# Substitutions in a minibinder against a Vagococcus DUF961 protein

The target was a DUF961 domain-containing protein from Vagococcus allomyrinae, possibly a single domain of it. The site comprised the helices and loops near its N-terminus and several adjoining strands.

Target sequence: MLTVQDITFTDDMILNGGKFILVKLVPTYQVDDNETEQRVGTTATVALTGHQLEKIDVLIDEQLSCASFNELELPEVYFIAFKGGFSFEEGEHVFHATADHLQVIT

Starting 91-residue minibinder: SFREFPYVFKILRGLARRAGESPRAKEQAAQLFRKLYEILRQEYPDSPMVDFLRRHLEAGSFGDPRKLAQSADVLGRMLREEIAAEDAAAQ

The binder's first helix lay against target residues including Phe9, Met13, Phe86 and His93, while its second ran from target Asp12 to Met1. All structures and effects were calculated, and none was measured experimentally. Each variant was compared with the parent sequence, the best design up to that point. Substitutions always refer to the binder.

## Glu4→Lys + Phe5→Ile + Ile11→Leu + Glu38→Asp

Predicted affinity was much lower, and no reliable complex emerged. In the parent, Glu4 hydrogen-bonded to target His93, Phe5 and Glu38 touched target Val4 and Leu2, respectively, and Ile11 sat among target Phe9, Met13, Ile14 and His51. Reversed charge or altered shape could have disturbed these contacts.

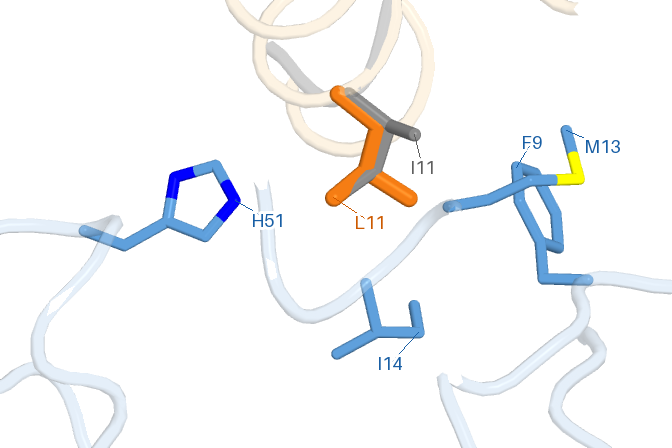
Ile11→Leu near target Phe9, Met13, Ile14 and His51, with the old side chain gray, the new one orange and target residues blue. In every panel, a dashed line is a polar contact in that particular model; the description keeps to bonds found in a majority of the models.

## Arg18→Tyr + Ile39→Val

This pair was predicted to destabilize the complex strongly. Tyr18 still met target Asn16 and Gly17, and Val39 still met target Leu2, Thr3 and Ile7. These preserved contacts did not explain the loss, although valine, one carbon smaller, may have filled its hydrophobic site less well.

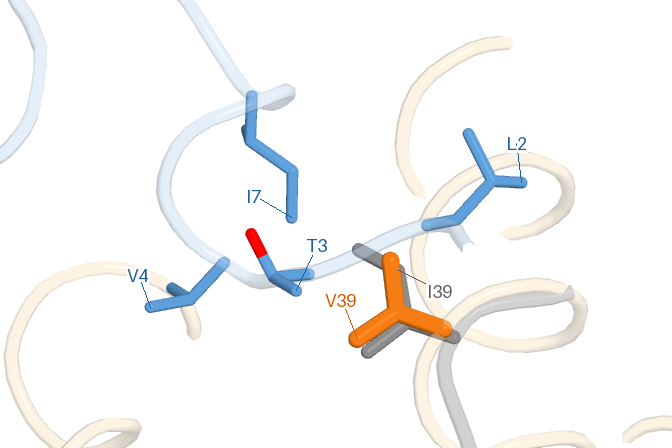
Ile39→Val with target Leu2, Thr3, Val4 and Ile7.

## Phe5→Leu + Arg18→Lys

These first-helix substitutions were expected to hurt binding. Leu5 only grazed target Val4, and Lys18 retained target Asn16 but lost Gly17, suggesting that the smaller side chains covered less surface. Binder Tyr7 also shifted from target Phe86 to Ile56.

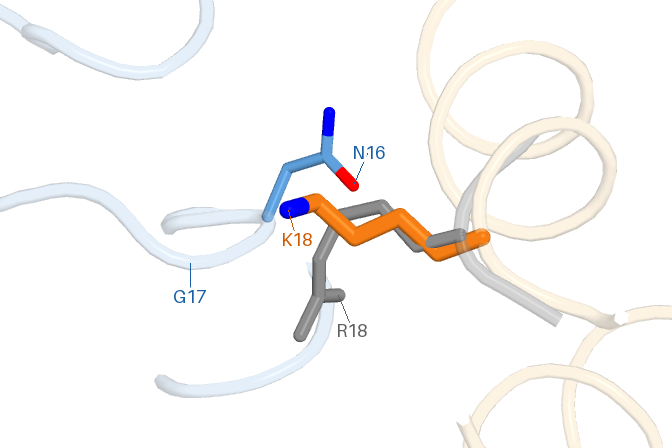
Arg18→Lys beside target Asn16 and Gly17.

## Glu4→Gln + Phe5→Met + Lys10→Glu + Arg24→Leu

Predicted affinity fell sharply. Gln4 kept the hydrogen bond to target His93, and Met5 still touched target Val4. However, the salt bridges from Lys10 to target Glu54 and Arg24 to target Asp12 disappeared, as did binder Gln28's hydrogen bond to that aspartate. Removing both positive partners of these carboxylates was a plausible cause.

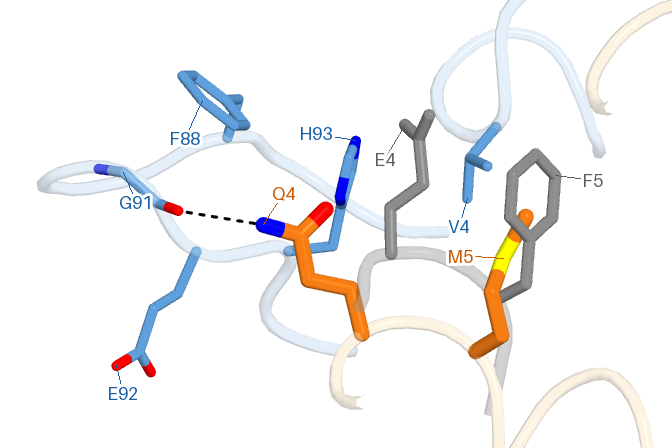
Glu4→Gln + Phe5→Met near target Val4, Phe88 and His93.

## Gln28→Ile + Leu32→Phe + Leu36→Ile + Glu38→Thr

The modelled complex was greatly destabilized, leaving the binder's placement uncertain. Isoleucine could not reproduce Gln28's hydrogen bond to target Asp12, and phenylalanine added bulk where Leu32 had met target Ile7. Leu36 had lacked steady target contact, but three new β-branched residues might also have weakened the second helix.

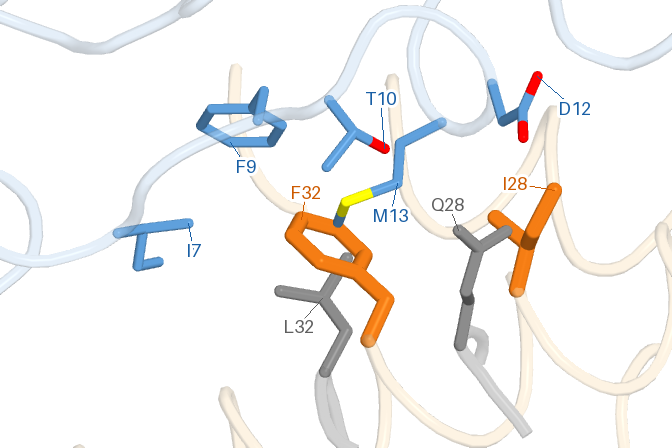
Gln28→Ile + Leu32→Phe with target Ile7, Phe9, Asp12 and Met13.

## Tyr7→Lys + Leu15→Met

Predicted affinity was lower. Lys7 formed a salt bridge with target Glu92 but gave up tyrosine's packing against target Phe86 and Phe95. Met15 reached target Phe9 as well as Met13, while binder Glu4 and Phe5 left target Val4. The new contacts apparently did not compensate for the lost packing.

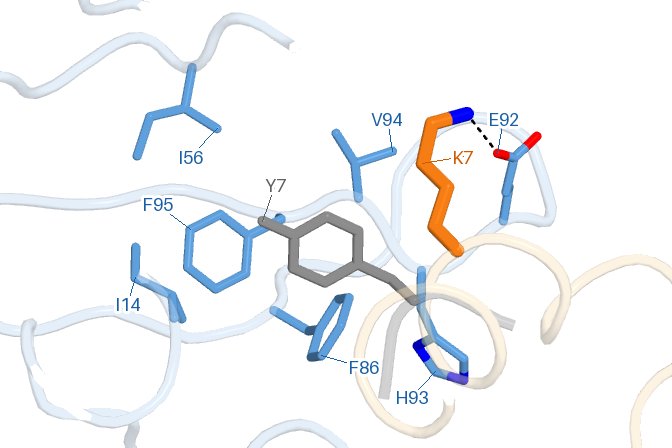
Tyr7→Lys near target Phe86, Glu92 and Phe95.

## Gln42→Glu + Ser61→Asp

This pair was predicted to stabilize the complex and entered the parent sequence. Glu42 preserved glutamine's hydrogen bond to the target Leu2 backbone and packed against that residue instead of Met1, while binder Glu43 gained contact with target Thr3. Loop position 61 had no steady target contact before or after. Added negative charge may have suited the target's N-terminus, but neither substitution was tested alone.

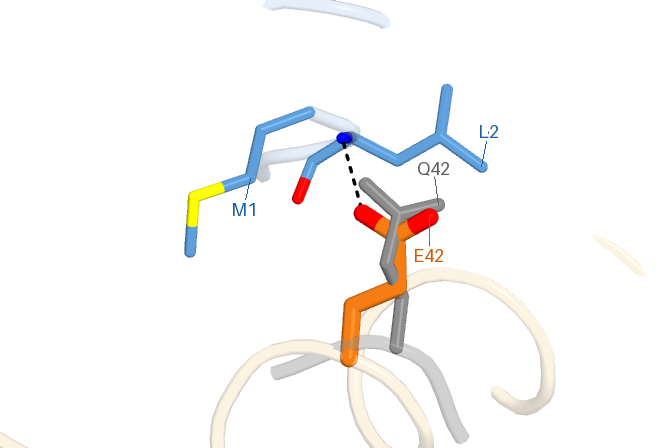
Gln42→Glu beside target Met1 and Leu2.

## Tyr7→Ile + Gln28→Asn + Lys35→Thr + Glu43→Gln

The combination was expected to hurt binding severely. Ile7 touched target Phe86 and His93 but lost Phe95, and binder Glu4 lost its hydrogen bond to target His93. Asn28 retained glutamine's contacts, Thr35 packed against target Ile7, and Gln43 bonded to the target Leu2 backbone. Disruption along the first helix may have outweighed these second-helix contacts.

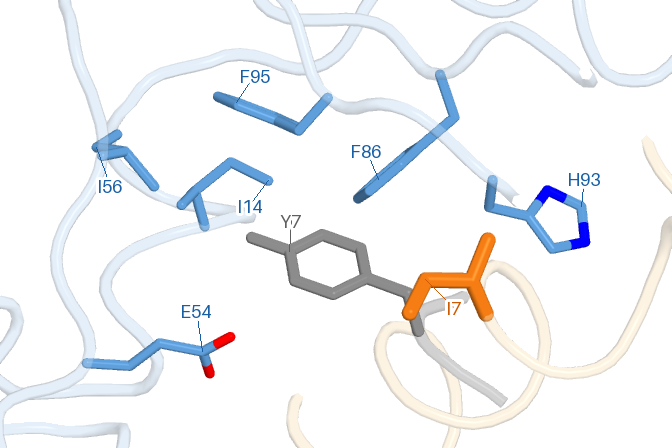
Tyr7→Ile near target Phe86, His93 and Phe95.

## Leu15→Glu + Gln28→Asn + Phe33→Leu + Glu43→Gln

Predicted affinity was higher, and all four substitutions were carried forward. Glu15 and Asn28 both maintained packing against target Met13, and Asn28 kept the hydrogen bond to target Asp12. Position 33 remained without steady target contact. Gln43 exchanged target Thr3 for Met1 and hydrogen-bonded to the target Leu2 backbone, a possible benefit because an amide can donate hydrogen bonds whereas a carboxylate only accepts them. Since Asn28 and Gln43 also occurred in the preceding variant, the loss there probably involved Ile7 or Thr35.

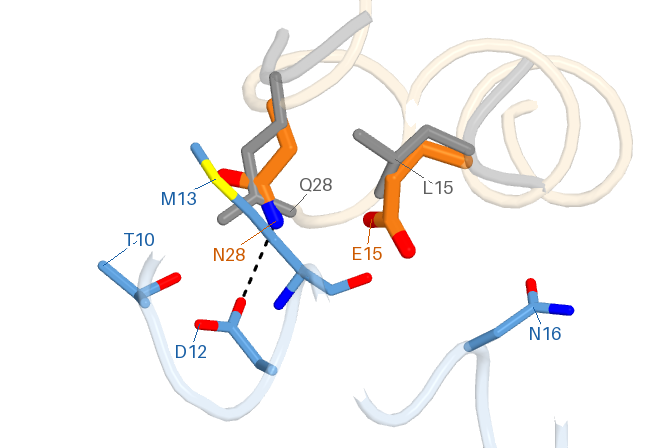
Gln28→Asn + Leu15→Glu with target Thr10, Asp12, Met13 and Asn16.

## Tyr7→Ile + Gly14→Val + Glu15→Met + Ile39→Val

A large drop in affinity was predicted. Val14 gained contact with target His51, and Met15 and Val39 kept their predecessors' partners, but Ile7 again lost target Phe95. Binder Ile11 also left target Met13, and binder Glu42 lost its backbone partner at target Leu2, suggesting a poorer fit along both helices.

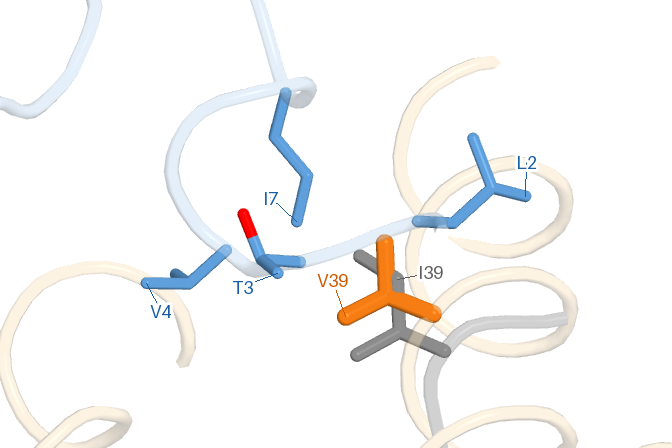
Ile39→Val against target Leu2, Thr3, Val4 and Ile7.

## Gly14→Ser + Lys35→His

The pair was predicted to destabilize the complex markedly. Ser14 packed against target Asn16, which glycine had only brushed, and His35 met target Ile7 instead of Asp6. Losing a positive charge near that aspartate, or crowding at position 14, might have been responsible, but the contacts were inconclusive.

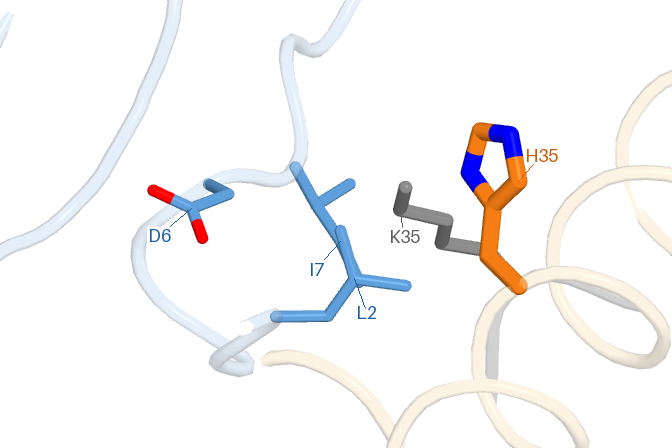
Lys35→His near target Leu2, Asp6 and Ile7.

## Glu15→Tyr + Ile39→Glu

Predicted affinity was far lower, with no dependable binding arrangement. Tyrosine introduced a bulky ring beside target Met13, and glutamate placed a charge where Ile39 had packed against target Leu2, Thr3 and Ile7. Burying a carboxylate there would probably be costly.

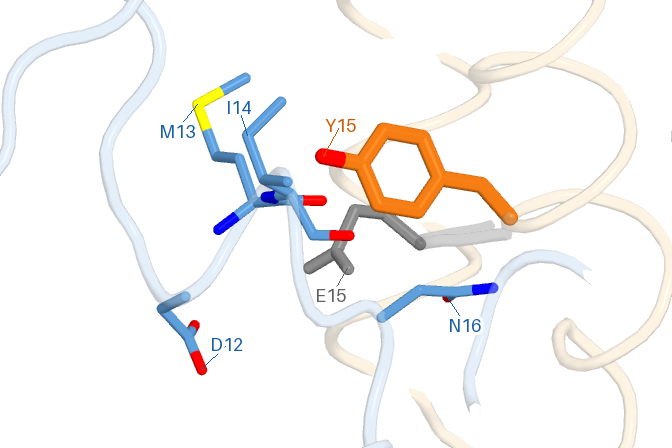
Glu15→Tyr with target Asp12, Met13, Ile14 and Asn16.

## Glu4→Asp + Arg18→Asp + Arg24→Trp + Gln43→Gly

These changes were expected to hurt greatly, and the binder could not be placed reliably. They shortened the side chain bonded to target His93, reversed the charge beside target Asn16, and removed the groups that engaged target Asp12 and the Leu2 backbone. Their individual effects could not be separated.

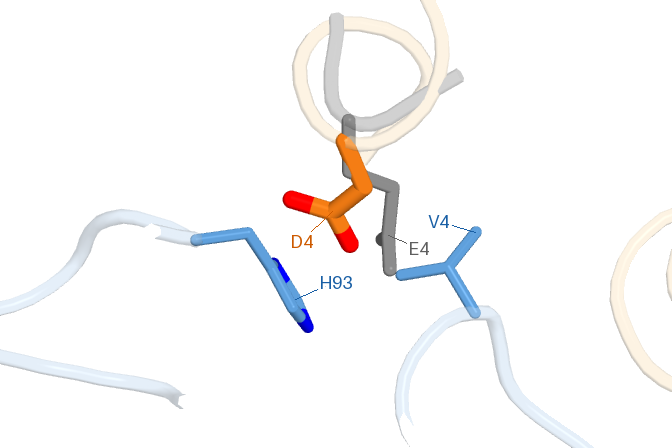
Glu4→Asp beside target Val4 and His93.

## Glu15→Lys + Arg18→Lys

Modelled affinity declined steeply, and no convincing complex formed. The parent residues had touched target Met13 and Asn16, respectively. Two lysines one helical turn apart would replace a potentially favorable charge pair with a repulsive one, although this explanation remained speculative.

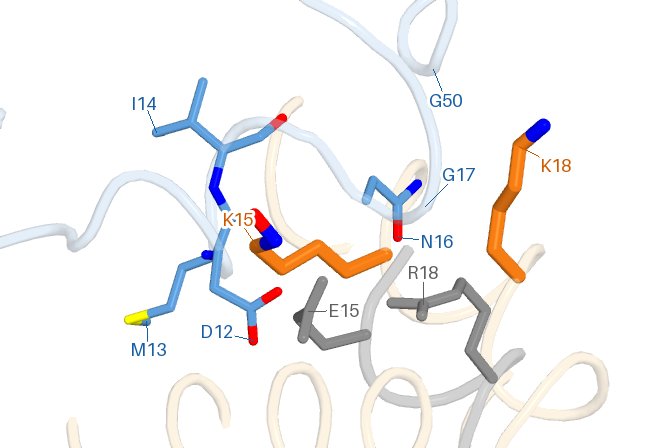
Glu15→Lys + Arg18→Lys near target Asp12, Met13, Asn16 and Gly17.

## Leu32→Ile + Lys35→Glu

Substantial destabilization was predicted. Ile32 packed against target Met13, whereas leucine had lightly touched target Ile7 and Phe9. Glu35 lost lysine's contact with target Asp6, possibly through charge repulsion. New first-helix contacts with target Phe88 and His93 evidently did not offset these changes.

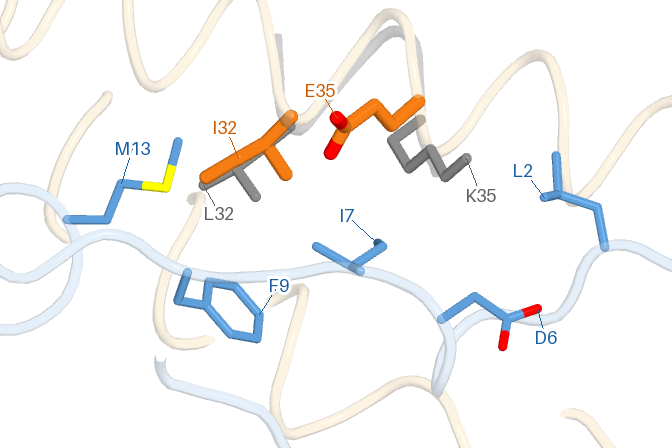
Lys35→Glu + Leu32→Ile with target Asp6, Ile7, Phe9 and Met13.

## Gln31→Gly + Ile39→Gln

This variant had much lower predicted affinity and an unresolved binding mode. Gln31 had only skimmed target Met13, but glycine may have loosened the helix. Gln39 brought a polar amide to the site around target Leu2 and Ile7, which probably preferred a hydrocarbon side chain.

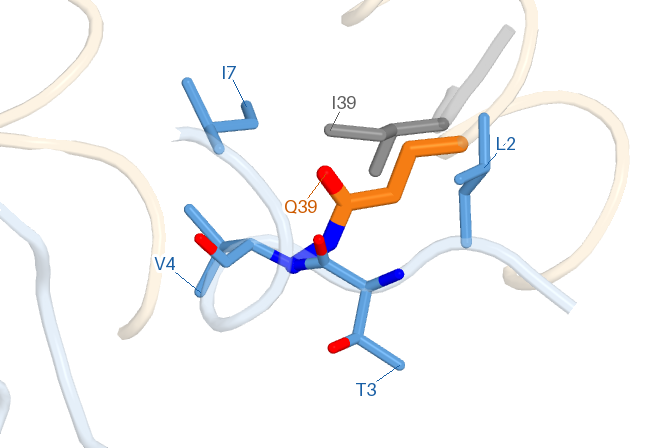
Ile39→Gln near target Leu2, Thr3, Val4 and Ile7.

## Tyr7→Pro + Asn28→Gln + Arg41→Lys + Leu57→Arg

The set was expected to hurt binding. Pro7 touched target Phe86 and His93 but not Phe95, and may have distorted the first helix. Gln28 hydrogen-bonded to target Thr10 instead of Asp12, and binder Lys35 left target Asp6. Positions 41 and 57 made no steady target contact in either design.

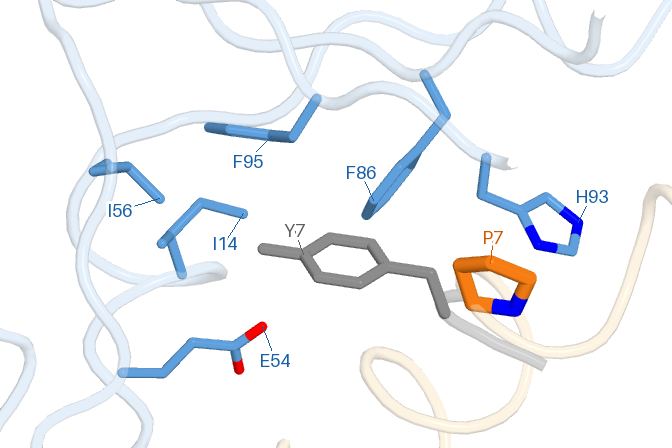
Tyr7→Pro near target Phe86, His93 and Phe95.

## Lys10→Gln + Asn28→Phe

Predicted affinity dropped greatly, and the binder's position was uncertain. Neutral glutamine could not maintain the salt bridge to target Glu54, nor could phenylalanine hydrogen-bond to target Asp12. Either loss may have contributed.

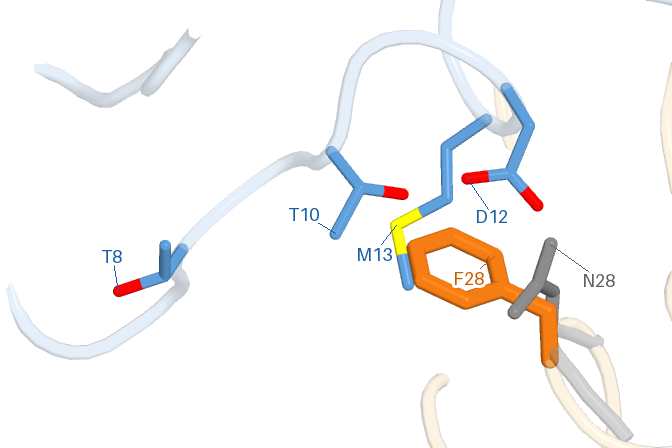
Asn28→Phe, overlaid on the parent's pose, with target Thr8, Thr10, Asp12 and Met13.

## The final design and the target's preferences

The best design carried Leu15→Glu + Gln28→Asn + Phe33→Leu + Gln42→Glu + Glu43→Gln + Ser61→Asp. Its interface was modelled with confidence, and its predicted affinity was far higher than that of the starting design.

Final sequence: SFREFPYVFKILRGEARRAGESPRAKENAAQLLRKLYEILREQYPDSPMVDFLRRHLEAGDFGDPRKLAQSADVLGRMLREEIAAEDAAAQ

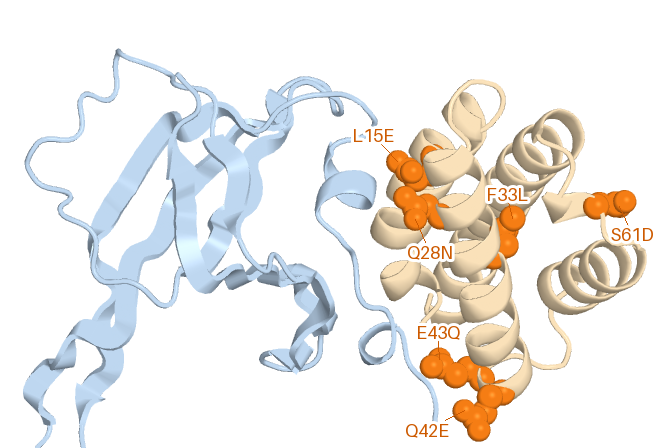
The final complex, with the target pale blue, the binder pale orange and side chains differing from the start as orange spheres.

Because substitutions were always combined, preferences at single positions remained inferences. The predictions favored a hydrophobic center, with binder Ile11 among target Phe9, Met13 and Ile14, binder Ile39 against target Leu2 and Ile7, and the ring of binder Tyr7 spanning target Phe86 and Phe95. Binder Phe5 and Val8 extended this packing.

Around that center, the predictions favored positive binder residues Lys10, Arg24 and Lys35 facing target Glu54, Asp12 and Asp6, respectively. Hydrogen-bonding side chains suited binder position 4 at target His93, position 28 at target Asp12, and positions 42 and 43 at the target Leu2 backbone. Binder position 15 accommodated leucine or glutamate.

The changes to avoid, according to the predictions, were smaller or polar residues at binder position 39, nonaromatic residues at 7, hydrophobic residues at 28, larger residues in place of Gly14, replacement of Arg18, and loss of the positive charges facing the target's carboxylates.